Engineer: The target is a carboxypeptidase-like protein from Flavobacterium: MKYFLVFFFLILLTSCDGVQEASGMIVDLETKKPLDKVAIKIAEDDLIYSDKNGYFELFRVTGFAFSNNDLTVILSKDNYETDTITIKNGDDKLIKMSRVE

The starting minibinder is: MAALRAKYPELRRALREFEARAAQQPENAEENRILIEIYEGIAADMEENMDRLEEAMERMARQGASGEEQLQAMLAYKRIMTRMNLIIAFLQQ

Predicted structure:
């Protein structure tokens, strides 16, 4: 049986690494279509972009595991209202962005 | 892998239910058809990713894996699970 490999992965997922991890999916509030190339600004100097299906992943190494490492991100895209959200560490979020005007 | 494979039928059900609701909104038929096509494509990508991950995990079970290989498999598992959960939640709104 291959369940030992799955069990080993579950053990790794519970290790106390200093890691911030979050993910999400971004869609247009009205059309419900995925939004690509949404700029996701994390803290002071990290910037990533959503992919063609609206997905993004955040993975950062920190100094301590299990501290309050919630991630606050600023989401921006041309013709959309800029939004600021907080994602709990290890969580995932469905984000709906509104067009300006 | 078992939890991941169990989640995929939930995604397919959510998509079928969205299709059924869309059929009751003929005013939006074109727009809903486009959305269904987009999300069916995403579901197909998820299935392919699950197959690739399962194949990789089977190979690692037979041959062993480096720490980096194990990390990449763990990240891929979490990515697929997270993305399916997000789509299911969205489609069920």
């Amino acid at each position: 049986m291959k369940y030992f490999l799955v069990f080993f992965f579950l053990i790794l997922l519970t290790s106390c690494d200093g890691v911030q991890e979050a993910s999400g999916m971004i869609v247009d509030l009205e059309t419900k279509k995925p939004l690509d190339k949404v700029a996701i600004k994390i803290a002071e100097d990290d910037l990533i972009y959503s992919d063609k299906n609206g997905y993004f992943e955040l993975f950062r190494v920190t100094g301590f595991a299990f501290s309050n490492n919630d991630l606050t991100v600023i989401l921006s895209k041309d013709n959309y209202e800029t939004d600021t959200i907080t994602i709990k560490n290890g969580d995932d979020k469905l984000i709906k962005m509104s067009r300006v005007e | 892998m078992a939890a991941l494979r169990a989640k995929y039928p939930e995604l397919r059900r959510a998509l079928r239910e969205f299709e059924a609701r869309a059929a009751q909104q003929p005013e939006n038929a074109e727009e809903n058809r486009i959305l269904i096509e987009i999300y069916e494509g995403i579901a197909a990508d998820m299935e392919e990713n699950m197959d690739r991950l399962e194949e990789a995990m089977e190979r690692m079970a037979r041959q062993g894996a480096s720490g980096e290989e194990q990390l990449q498999a763990m990240l891929a598992y979490k990515r697929i699970m997270t993305r399916m959960n997000l789509i299911i939640a969205f489609l069920q709104q």

How does it sit?

Analyst: Two binder helices lie across the target's strands and loops. On helix 2, L35, I38 and Y39 cover the target loop from K32 to P34. On helix 3, L86, I87 and F90 rest on the strands, while K78, R79 and R83 form salt bridges with acidic target residues. These structures, and every change in binding, are predictions rather than measurements.

Engineer: What does D to E at position 45, in helix 2, do?

Analyst: It scores above the start and becomes the current lead. Aspartate only grazes target N53, whereas glutamate hydrogen-bonds to it and forms a salt bridge with target K52. The extra methylene probably brings the carboxylate within reach, although binder M46 loses contact with target Y55.

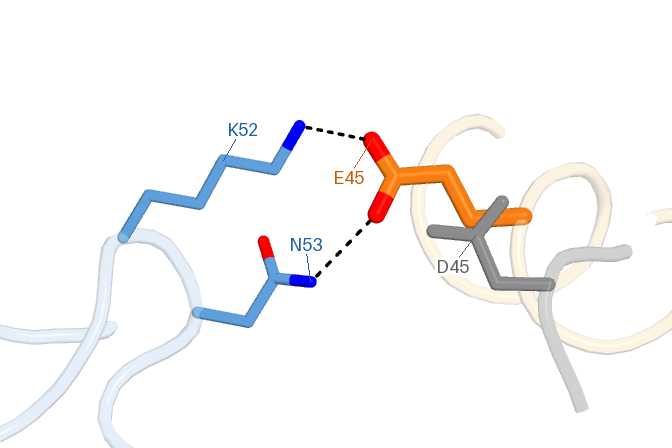
D to E at position 45, with the old side chain gray, the new one orange, and target K52 and N53 blue. These views use one predicted model apiece and draw its polar contacts as dashes; the text goes by what most predictions agree on, which may be fewer bonds.

Engineer: And E to N at position 45?

Analyst: That is predicted to destabilize the complex, so glutamate stays. The variant has no reliable pose, but a shorter, neutral amide cannot keep the salt bridge to target K52.

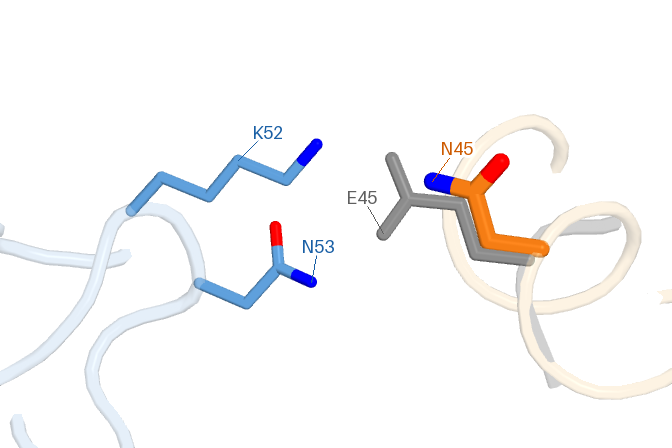
E to N at position 45, overlaid on the earlier pose beside target K52 and N53.

Engineer: What about L to E at position 35, in the same helix?

Analyst: It scores far below the current lead. Leucine lies against target K32 and K33. An acid might seem a natural partner, but lysines also have long hydrocarbon stems, and those may be what leucine exploits. Where glutamate would sit is uncertain.

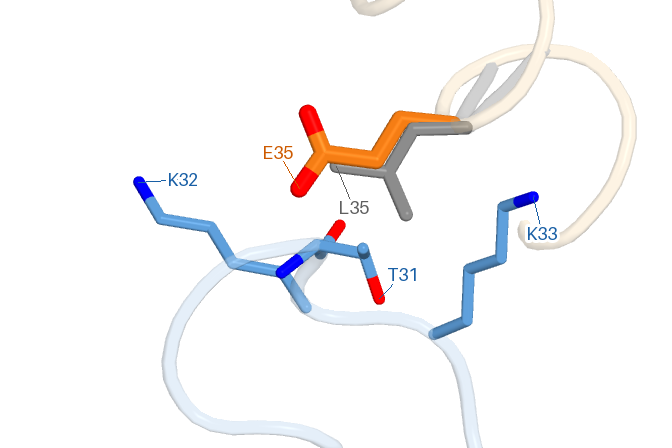
L to E at position 35, overlaid on the earlier pose beside target T31, K32 and K33.

Engineer: One turn along, I to S at position 38?

Analyst: The modelled interface deteriorates sharply. Isoleucine covers target K33 and P34. Serine cannot be placed with confidence, but is probably too small and polar to shield the proline ring.

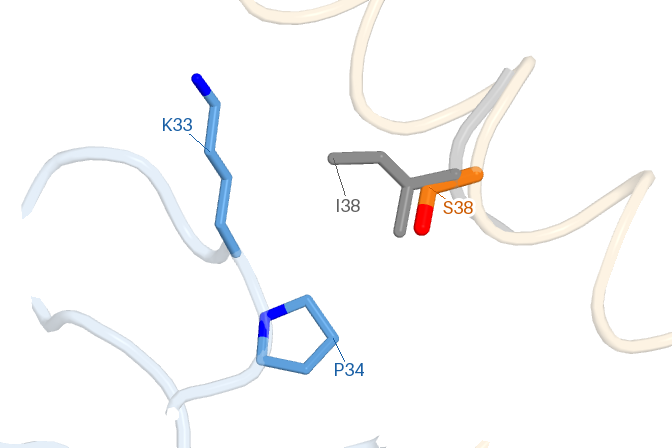
I to S at position 38, overlaid on the earlier pose beside target K33 and P34.

Engineer: On helix 3, how does K to S at position 78 fare?

Analyst: It is expected to reduce affinity. Lysine pairs with E21 on a target strand. The new arrangement is unresolved, though serine has neither the charge nor the length to replace that salt bridge.

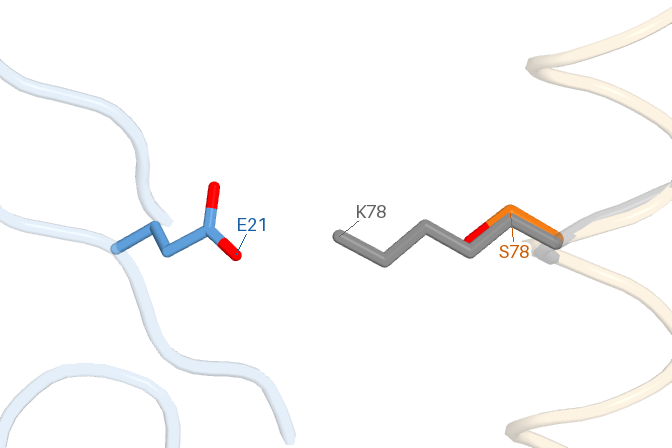
K to S at position 78, overlaid on the earlier pose beside target E21.

Engineer: And Q to F at position 93, the binder's tail?

Analyst: This variant scores below the current lead. Glutamine hydrogen-bonds to target K96, which a phenyl ring cannot do in the same way. That is a plausible cost, though no dependable pose confirms it.

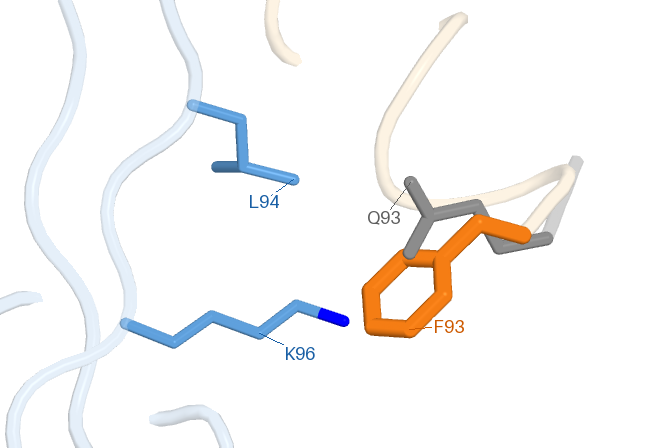
Q to F at position 93, overlaid on the earlier pose beside target L94 and K96.

Engineer: What happens with E to V at position 45?

Analyst: It is predicted to destabilize the complex greatly. Its placement is unclear, but valine can reproduce neither polar link to target K52 and N53. Its branching near the backbone also suits helices poorly, which may add to the penalty.

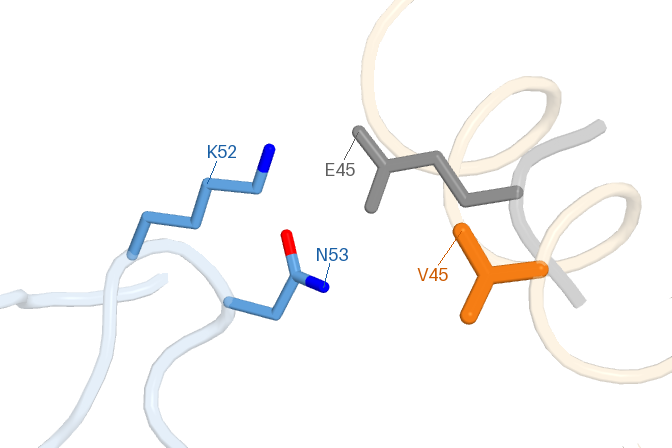
E to V at position 45, with target K52 and N53.

Engineer: How about I to Y at position 38?

Analyst: It scores far below the current lead. Tyrosine has no settled position and may be too bulky for isoleucine's place against target K33 and P34. Together with serine, it suggests a need for a medium-sized nonpolar side chain.

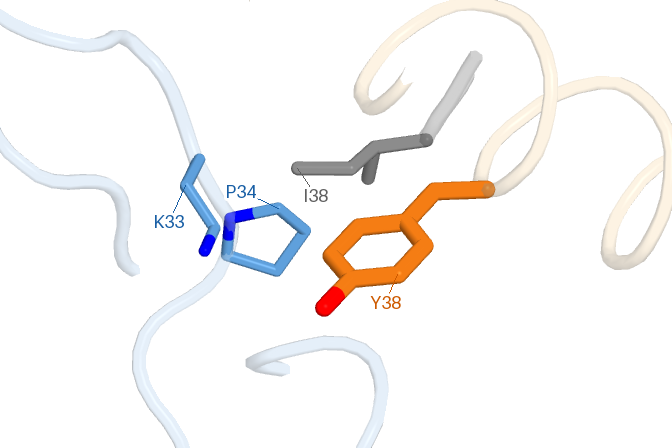
I to Y at position 38, with target K33 and P34.

Engineer: And L to W at position 35?

Analyst: That is expected to reduce affinity substantially. Leucine's fit against target K32 and K33 gives way to an uncertain pose. Since tryptophan is also hydrophobic, size and shape seem to matter here as well.

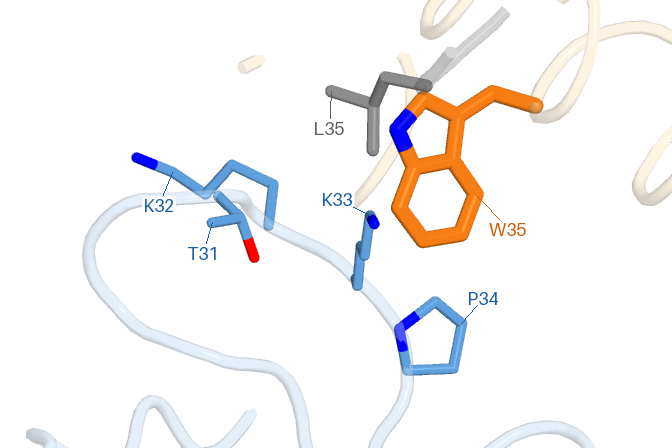
L to W at position 35, with target T31 through P34.

Engineer: What does L to Q at position 86, in helix 3, give?

Analyst: The modelled interface deteriorates. Leucine nestles among target G24, M25, Y55 and D92, where glycine's lack of a side chain presumably leaves a hollow. Glutamine's position is in doubt, but burying an amide there could be costly.

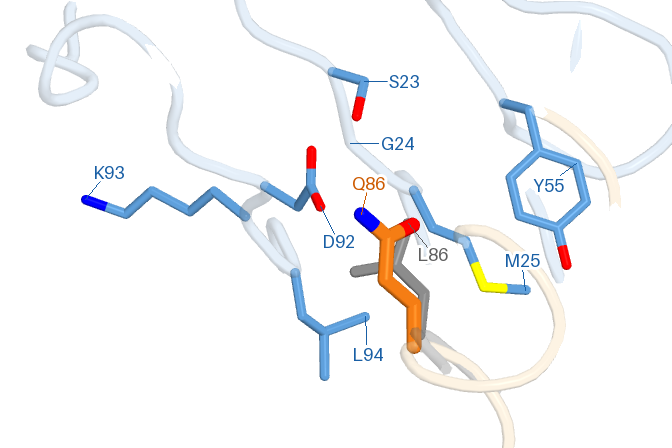
L to Q at position 86, overlaid on the earlier pose with target residues including G24, M25, Y55 and D92.

Engineer: Further along that helix, A to E at position 89?

Analyst: It is predicted to stabilize the complex and joins E45 in the current lead. Alanine makes no lasting contact, and glutamate only brushes target L94, so the contacts do not explain the gain.

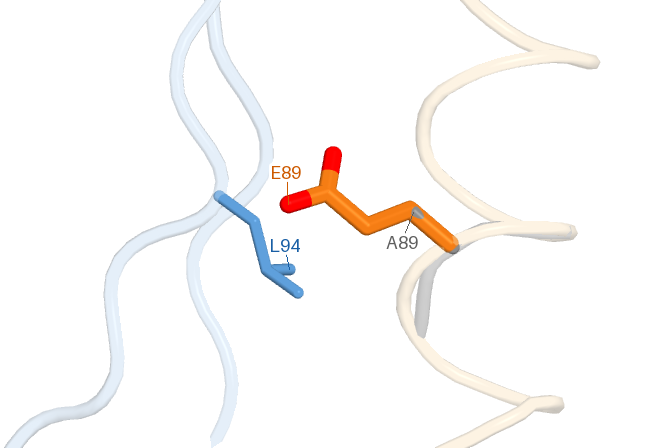
A to E at position 89 near target L94, with the old binder overlaid on the new pose.

Engineer: What about E to K at position 45?

Analyst: This mutation scores far below the current lead. Glutamate's links to target K52 and N53 are presumably lost, and although the pose is unreliable, a positive charge facing K52 would likely be repelled.

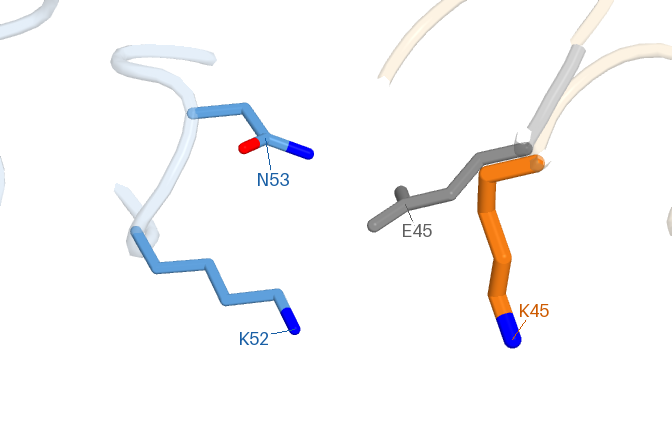
E to K at position 45, with target K52 and N53.

Engineer: And Q to F at position 70, early in helix 3?

Analyst: It scores about level, so glutamine stays. Neither side chain touches the target consistently, which suggests the position lies outside the interface.

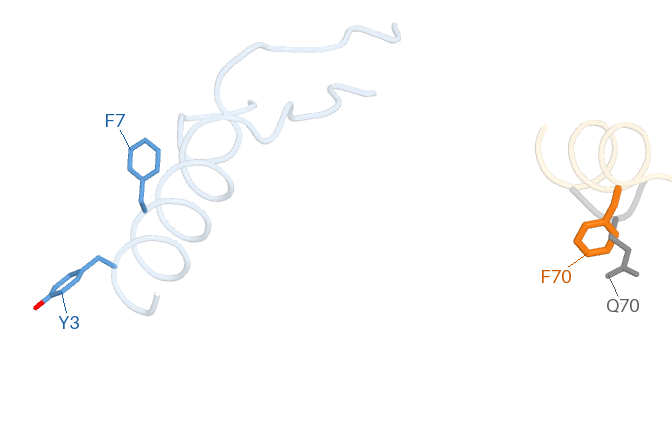
Q to F at position 70, with target Y3 and F7.

Engineer: Back on helix 2, Y to L at position 39?

Analyst: The modelled interface deteriorates markedly. Tyrosine rests on target M25 and P34 and hydrogen-bonds to the backbone of target K32. Leucine cannot be located reliably, but it lacks both the ring and the hydroxyl, and either loss could matter.

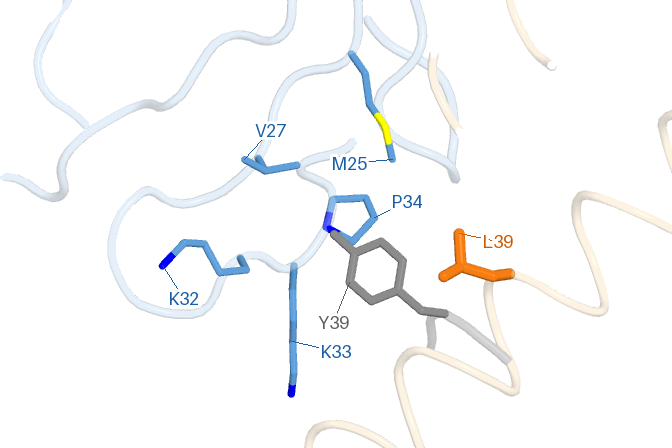
Y to L at position 39, with target M25, V27 and K32 through P34.

Engineer: How does F to L at position 90, late in helix 3, compare?

Analyst: It is expected to enhance affinity greatly, and the variant becomes the current lead. In the preceding lead, phenylalanine touches target K32 and L94. Leucine keeps both and adds target V27, while binder T82 gains a hydrogen bond to target D92. The smaller side chain may let the helix settle more snugly.

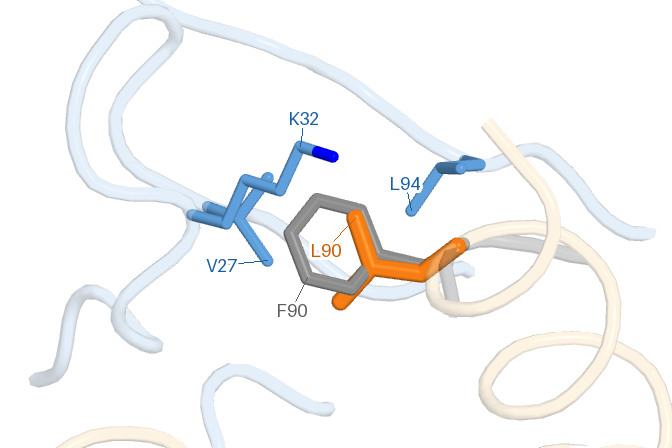
F to L at position 90, with target V27, K32 and L94.

Engineer: What about I to A at position 42, in helix 2?

Analyst: Predicted binding is essentially unchanged, and isoleucine stays. Alanine gives up the contact with target N53. Elsewhere, target M25 trades binder Y39 for L90, and binder T82 loses its hydrogen bond. Either the isoleucine contributes little or these shifts balance out.

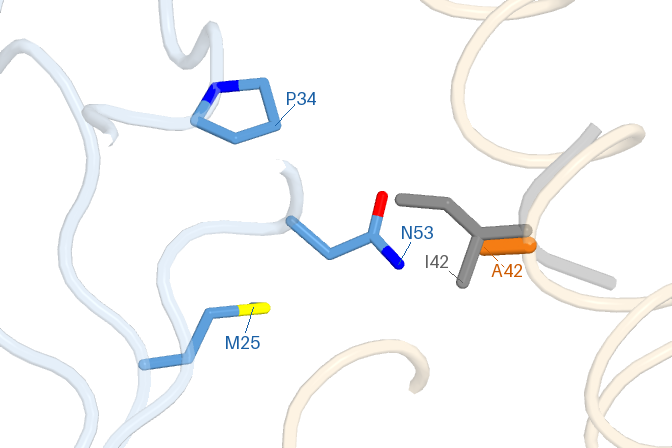
I to A at position 42, with target M25, P34 and N53.

Engineer: And L to F at position 86?

Analyst: It scores below the current lead. Both side chains touch target G24, M25 and D92 through L94, but binder T82 loses its hydrogen bond and binder I87 leaves target M25. The ring may nudge its neighbors away. Taken with glutamine, this points to a site suited to leucine's size and nonpolar character.

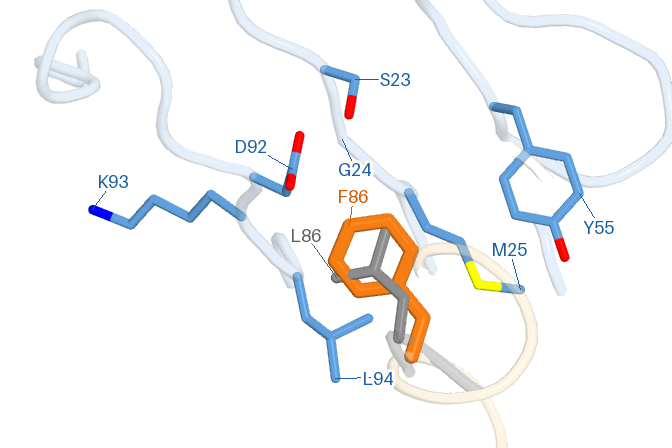
L to F at position 86, with target S23 through M25, Y55 and D92 through L94.

Engineer: Next door, I to F at position 87?

Analyst: The modelled interface improves, and the mutation is kept. Isoleucine lies against target M25, while phenylalanine only skims M25 and Y55, so the benefit may be indirect. Binder M46 and L86 now reach target Y55, and binder L90 reaches M25. In exchange, binder Y39 loses its packing against target M25 and P34, and binder T82 its hydrogen bond.

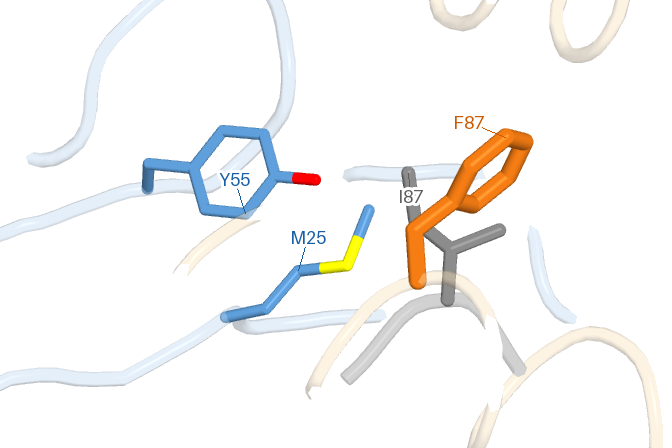
I to F at position 87, with target M25 and Y55.

Engineer: Which design ranks highest overall?

Analyst: The one carrying E45, F87, E89 and L90. It scores far above the start, with a confidently predicted interface: MAALRAKYPELRRALREFEARAAQQPENAEENRILIEIYEGIAAEMEENMDRLEEAMERMARQGASGEEQLQAMLAYKRIMTRMNLFIELLQQ

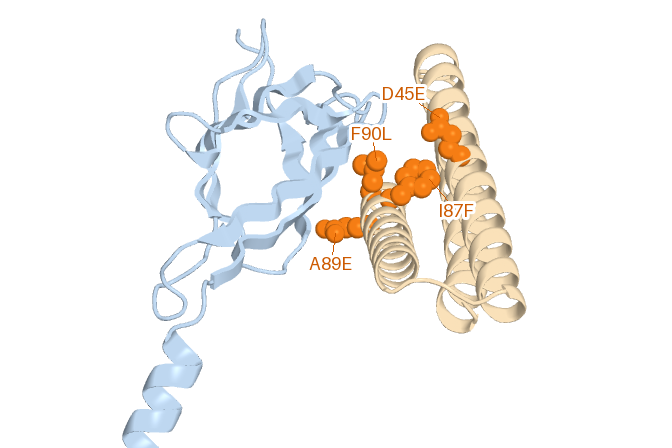
The final complex, with the target pale blue, the binder pale orange, and side chains that differ from the start as orange spheres.

Engineer: So what does this target want from a binder?

Analyst: The predictions favor closely fitted nonpolar side chains bordered by complementary polar ones. Against the target's K32 to P34 loop, they favor leucine at binder position 35, isoleucine at 38 and a hydrogen-bonding tyrosine at 39. Over the strands, they prefer leucine to phenylalanine at 86 and 90, but phenylalanine to isoleucine at 87.

Around that core, they favor glutamate at 45 for target K52 and N53, lysine at 78 for target E21, and glutamine at 93 for target K96. Glutamate at 89 helps for unclear reasons. Binder R79 and R83 keep salt bridges to the target's D51 and E57 patch, though no variant tests them, and the mutations at 42 and 70 make little difference.

The predictions argue against large rings at 35, 38 and 86, polar replacements at those same positions, and removing the polar groups at 39, 78 and 93. At 45, they disfavor a shorter or neutral side chain, and especially valine or a positive charge.